User: What is the target, and where does the binder sit?

Expert: It is a PIN domain-containing protein from Bacillota, possibly just one domain of it. The site is a largely helical surface, rich in acidic residues and edged by loops. Nothing here is measured: structures and binding effects are all computed.

User: The target sequence is: MIERCLNLIKYLLDTNIIIYNKKGLTPAVEFLAEIEENPEVEIIYSTIVEAELFSYPNLTAEDERQFEDALKTGEIIDVNSKIARKAGELRKISRNIYNKKLKLPDALVAATAMEHAATLITRNENDFNHLLNHGLSLYNPFK

The starting 69-residue minibinder is: NFPLNAILSLAQVRAVYRGAARRGMRLLVRTGTRRAERSQNRLRFFARMLGLDPAEHEALYREVEREEQ

In silico complex, binder last:
Amino acid sequence: MIERCLNLIKYLLDTNIIIYNKKGLTPAVEFLAEIEENPEVEIIYSTIVEAELFSYPNLTAEDERQFEDALKTGEIIDVNSKIARKAGELRKISRNIYNKKLKLPDALVAATAMEHAATLITRNENDFNHLLNHGLSLYNPFK
Amino acid sequence: NFPLNAILSLAQVRAVYRGAARRGMRLLVRTGTRRAERSQNRLRFFARMLGLDPAEHEALYREVEREEQ
């Protein structure tokens, strides 16, 4: 059954975008402000991003509150078997066709974006840009 | 305009927040849609994530309501 709003634009936010926004870095602050006020945008997060945020060094109670608030702006997507298998496929593609070692956390985030038809928002586009030929959509607000 | 990759001061962050919040608030006042309401809830979390006073968001909303009437 297809009842999804086909007008919605889905963005998956990478961990570093949240960190840079917290630090006040212009491209992250401006990008997030623009998309968060836009009702046509849906934000999603991976549980991988959640894990990375809550492993931040010297995490304070205030940091935890700020990360909790960030995650409340979108749905948190679990890694299920379908996403895990896609990530494995992306790692094989990266190694065998592009001679690149796609780290498992990055592969899981990319697979989540692909399975949810979301654009992955990241500063580290060089880690992912070979996957554009395999169905990944990317955007780097710092470029 | 700030240089790319500049670190914003608190005042500059507040200005970015207020601009985005005003745009979303005008949309909510004019349309009343659930999507516009959700966008405003996200902006509240955005403000809190940046350590901005939640009361400022509500005061701004009242200001926008007056402007739209």

Each candidate is compared with the parent, the best design so far. Does N5D+F45N make this a better binder?

Expert: No, a far worse one is predicted, with no reliable pose. The binder's loop residue Asn5 only grazes the target, while Phe45, in its second helix, rests on target Asp69 and Lys72. Losing that ring or adding an acid could be responsible.

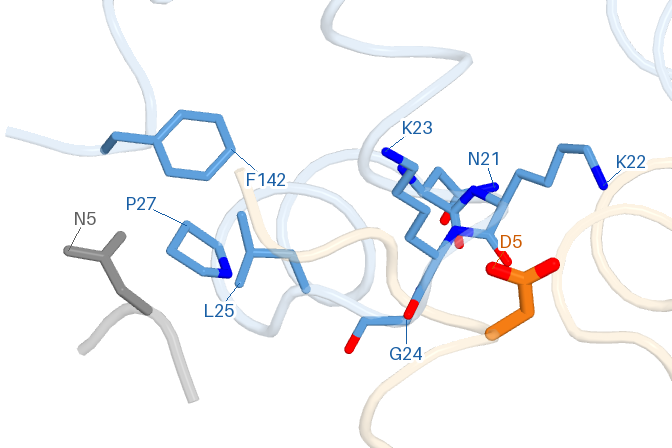
N5D on the parent's pose near target Leu25, Pro27 and Phe142, with the old side chain gray, the new orange and the target blue. Only one of the repeated predictions is pictured each time, with dashes for its possible hydrogen bonds; the discussion ignores those that don't recur across predictions.

User: Does L4I+R23Y strengthen or weaken the complex?

Expert: It is predicted to weaken it, leaving the pose uncertain. Binder Leu4 lies against target Pro27, and Arg23, in the first helix, forms a salt bridge with target Glu37. Tyrosine cannot supply that charge, though either mutation may matter.

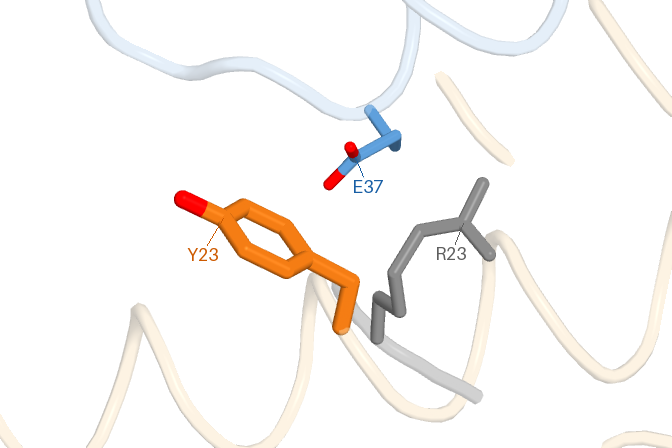
R23Y on the parent's pose beside target Glu37.

User: Does A20K+S39N+F46V make it a weaker binder?

Expert: Yes, weaker in the model, with no dependable placement. Binder Ala20 fits against target Ala33 and Glu37, Ser39 hydrogen-bonds to the target backbone, and Phe46 covers target Leu32, Ala33 and Glu36. Lysine may crowd this patch, and valine may underfill it.

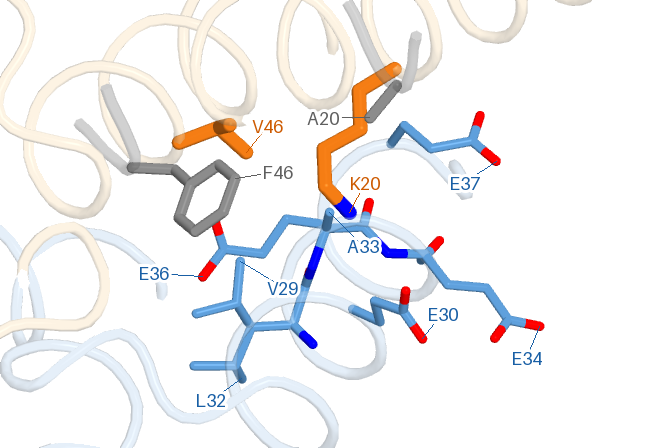
A20K and F46V on the parent's pose near target Leu32, Ala33 and Glu37.

User: Is I7V+L27H+R38K a poorer binder than the parent?

Expert: No, it is predicted to be far better, and becomes the parent. Binder Val7 settles on target Leu25, which isoleucine only brushes. Lys38 gains a salt bridge to target Glu42, His27 gives up leucine's contact with target Pro39, and binder Tyr17 reaches target Ala33. No mutation can be credited alone.

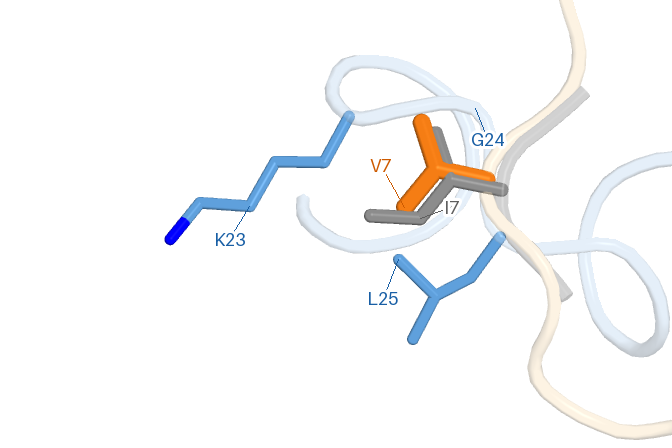
I7V beside target Lys23, Gly24 and Leu25.

User: Does G24F+H57L disrupt association with the target?

Expert: No, modelled association is greatly promoted, and both mutations carry forward. Phe24, in the binder's first helix, lies against target Glu37, where glycine makes no lasting contact. The pose shifts, bringing binder Val13 and Val16 onto target Val29 and letting Tyr17 hydrogen-bond to target Asn21. Position 57 stays off the interface, but replacing either residue might steady the fold.

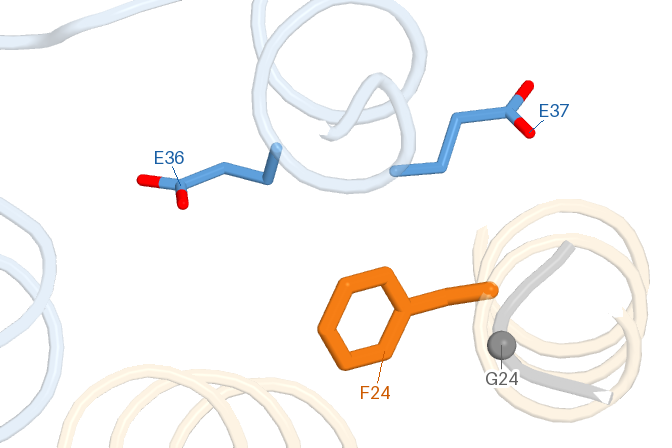
G24F near target Glu36 and Glu37, with the old binder laid onto the new pose.

User: After A6P+L8A+F24I, does it bind more or less avidly?

Expert: Less avidly, the prediction suggests. The binder's loop keeps its backbone bonds to target Gly24 and Thr26, and Ile24 still touches target Glu37. But Ala8 loses leucine's packing on target Thr26 and Val29, and binder Arg42 loses its salt bridge to target Glu36. Both losses plausibly contribute.

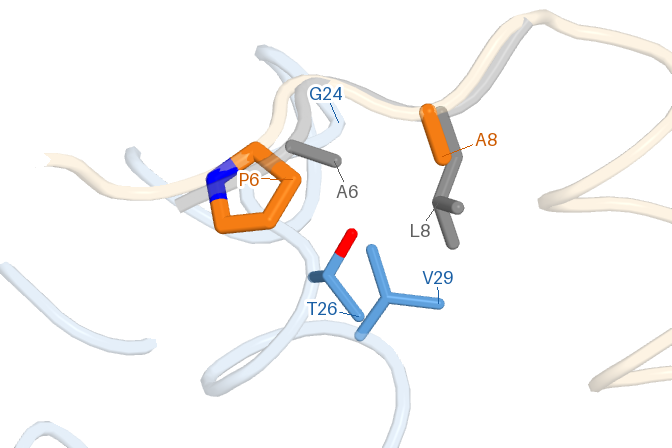
A6P and L8A beside target Gly24, Thr26 and Val29.

User: Does N41K+R42H make a better binder?

Expert: No, it is predicted to be no different, so the parent stays. In the binder's second helix, Lys41 touches target Lys72 without asparagine's bond to its backbone. His42 trades arginine's salt bridge with target Glu36 for a hydrogen bond, which may compensate.

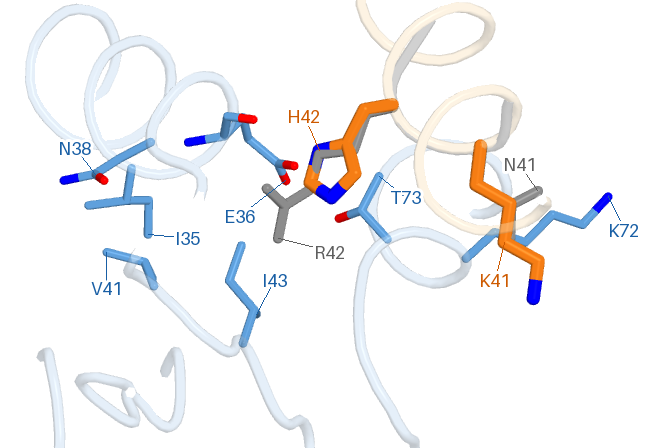
R42H and N41K near target Glu36, Lys72 and Thr73.

User: Does A6P+L8A+M49E strengthen or weaken the complex?

Expert: It weakens it sharply in the prediction, and no trustworthy pose emerges. Besides trimming the binder's Leu8 again, it replaces Met49, which rests on target Gln66. A glutamate there may be repelled by nearby target acids such as Asp69.

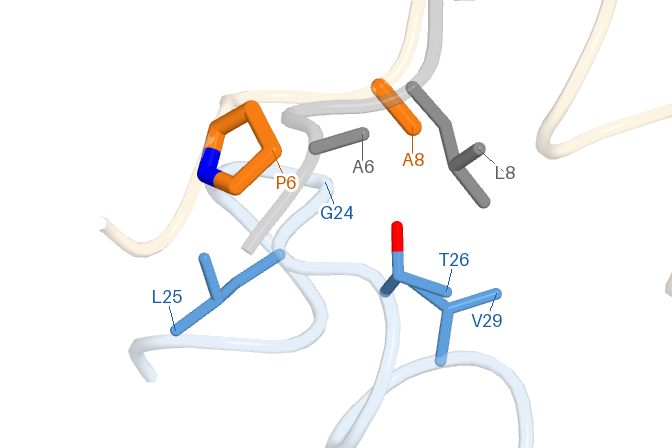
L8A and A6P on the parent's pose near target Gly24, Thr26 and Val29.

User: Does N5G+N41K make it a weaker binder?

Expert: Yes, much weaker by prediction. Binder Gly5 bonds to target Thr26, replacing asparagine's packing on Leu25 and Pro27. The pose shifts, Lys41 leaves target Lys72, and binder Tyr17 loses target Asn21. Since N41K is tolerated alongside R42H, a loop loosened by glycine is the likelier cause.

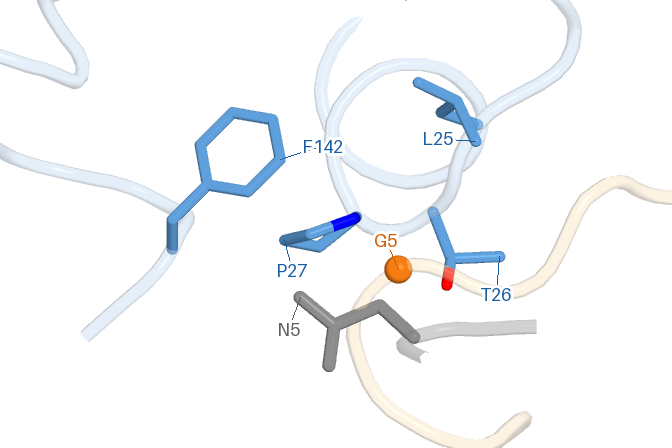
N5G beside target Leu25, Thr26, Pro27 and Phe142.

User: Is N41Q+R42H a poorer binder than the parent?

Expert: No, the model rates it equivalent. Binder Gln41 touches target Lys72 without the backbone bond, and His42 again hydrogen-bonds to target Glu36. A neutral hydrogen-bond donor seems sufficient there.

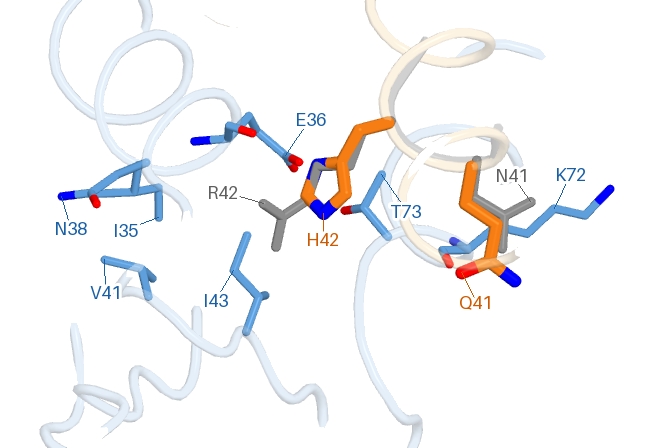
R42H and N41Q near target Glu36, Lys72 and Thr73.

User: Does V16L+Y17V disrupt association?

Expert: Yes, predicted association is disrupted. Binder Leu16 keeps target Val29 and adds Glu30, but Val17 hardly reaches Val29. Tyrosine spans target Asn21, Val29 and Ala33 and hydrogen-bonds to Asn21, so its loss probably outweighs that gain.

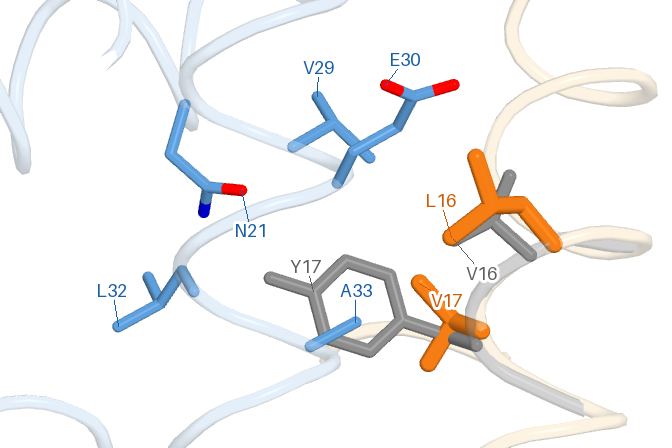
V16L and Y17V near target Asn21, Val29, Glu30 and Ala33.

User: After N5Q+V7W, does it bind more or less avidly?

Expert: Apparently neither; computed binding looks unchanged. Binder Trp7 spreads over target Tyr20, Lys23, Gly24 and Leu25, which valine only skims in this parent. Gln5 lets go of target Leu25 and Pro27, so gain and loss may cancel.

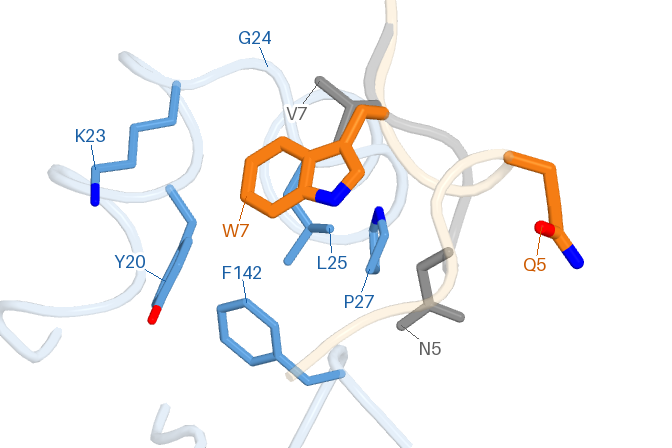
V7W and N5Q near target Tyr20, Lys23, Leu25 and Pro27.

User: Does R42N+F45Y+F46M make a better binder?

Expert: No, a worse one is expected. Binder Asn42 keeps only a bond to the backbone of target Glu36, perhaps being too short for its side chain. Tyr45 gains a hydrogen bond to target Asn21 but loses Leu32, and binder Tyr17 stops packing on Asn21. Met46 retains phenylalanine's contacts.

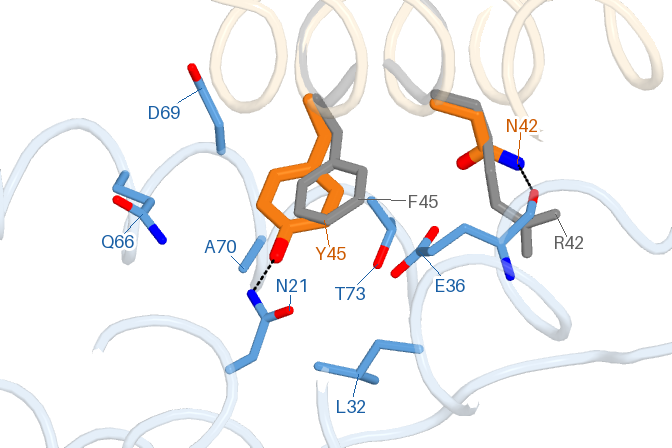
F45Y and R42N near target Asn21, Leu32, Glu36 and Asp69.

User: Does Y17D+F46L strengthen or weaken the complex?

Expert: The model has it greatly weakened, with no credible pose. Asp17 puts a short, charged group where the binder's tyrosine covers nonpolar target Val29 and Ala33, probably a costly exchange. Leu46 also removes the ring lying along target Glu36 and Glu37.

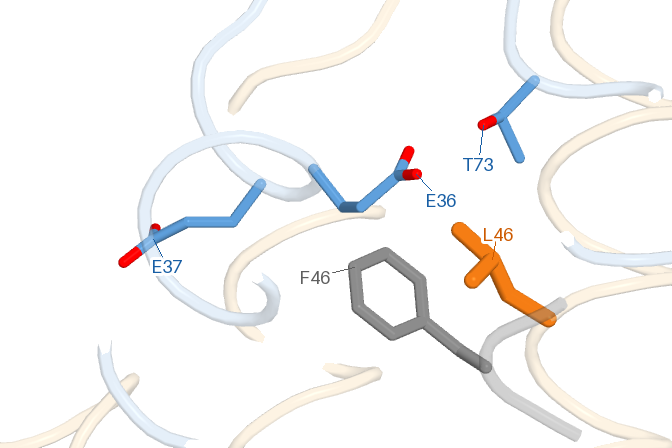
F46L on the parent's pose near target Glu36, Glu37 and Thr73.

User: Does L8G+A20R+F46L make it a weaker binder?

Expert: Yes, far weaker as predicted, and in a different pose. Binder Gly8 and Arg20 have no lasting target contact, while Leu46 moves from target Glu36 and Glu37 to Val29 and Leu32. Glycine may release the loop, and arginine may not fit alanine's space against target Ala33.

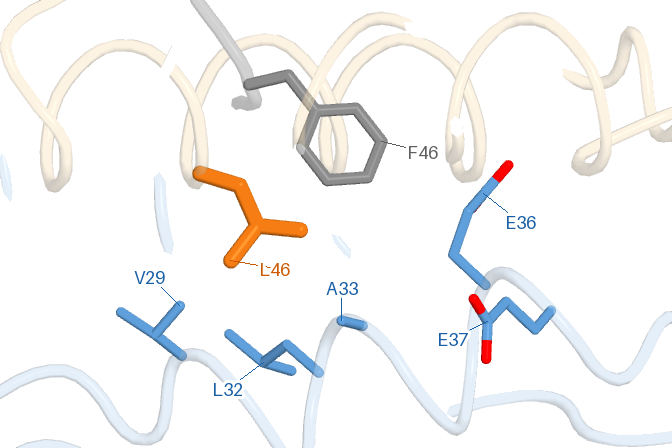
F46L among target Val29, Leu32, Ala33, Glu36 and Glu37.

User: Is A6L+R48G a poorer binder than the parent?

Expert: No, an equivalent one is predicted. Binder Leu6 keeps the bonds to target Thr26, which use the binder's backbone. Gly48 loses arginine's salt bridge to target Asp69 but also its closeness to the like-charged target Arg65, possibly an even trade.

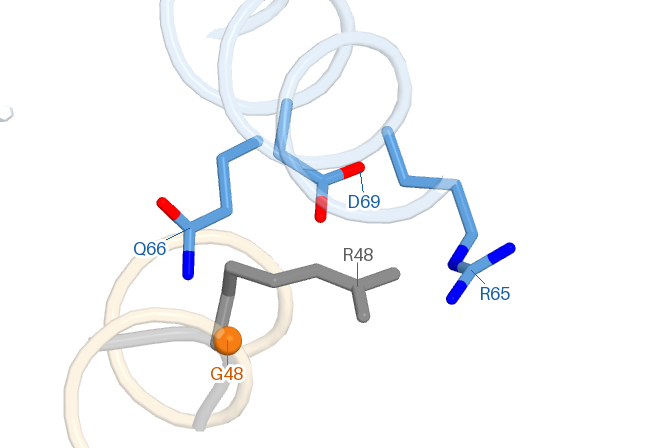
R48G near target Arg65, Gln66 and Asp69.

User: Does V13I+R42K+M49S disrupt association?

Expert: No, modelled association is essentially unaffected. Binder Ile13 keeps target Val29 and adds Gly24, and Lys42 preserves the salt bridge to target Glu36. Ser49 drops methionine's contact with target Gln66, which therefore seems dispensable here.

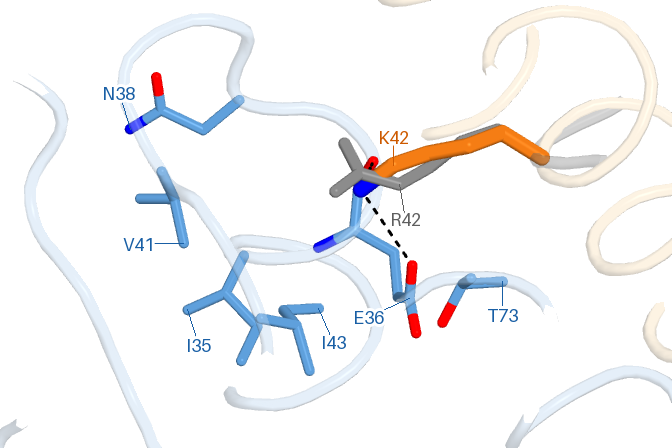
R42K near target Glu36, Val41 and Thr73.

User: After A6S+V7P+N41K, does it bind more or less avidly?

Expert: Much less avidly, the model suggests. The pose shifts: binder Ser6 pairs with target Lys22 instead of Thr26, Leu8 loses target Gly24 and Thr26, and Lys41 leaves target Lys72. Pro7, which only grazes target Lys23, may bend the loop out of register.

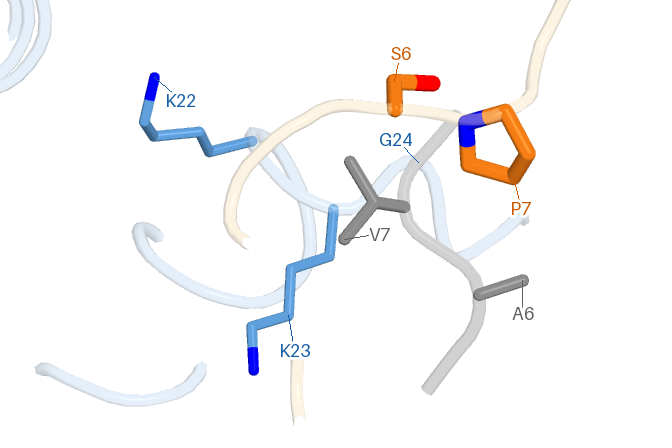
A6S and V7P near target Lys22, Lys23 and Gly24, with the old binder laid onto the new pose.

User: Which design is best overall?

Expert: The one carrying I7V+L27H+R38K and G24F+H57L, predicted to bind far better than the start, with a confidently modelled interface. Its sequence is: NFPLNAVLSLAQVRAVYRGAARRFMRHLVRTGTRRAEKSQNRLRFFARMLGLDPAELEALYREVEREEQ

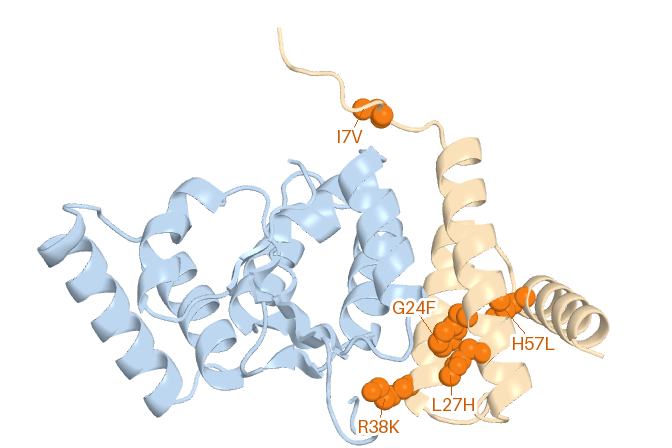
The final complex, with the target pale blue, the binder pale orange and side chains differing from the start as orange spheres.

User: What does this target want from a binder?

Expert: The predictions favor a loop whose backbone pairs with target Thr26 and Gly24 through binder positions 6 and 8, with a leucine-sized side chain at 8. In the binder's first helix, they favor nonpolar residues at 13 and 16 against target Val29, tyrosine at 17 reaching Asn21, a small residue at 20, and arginine at 23 and phenylalanine at 24 against Glu37.

In its second helix, they favor phenylalanines at 45 and 46, and arginine, lysine or histidine at 42 to engage target Glu36. Binder positions 41 and 48 appear more forgiving.

They disfavor glycine at binder position 5 or 8, proline at 7, long charged residues at 20, shrinking 17, and acids at 5, 17 or 49. Mutations always come in groups here, so each single-position preference remains an inference.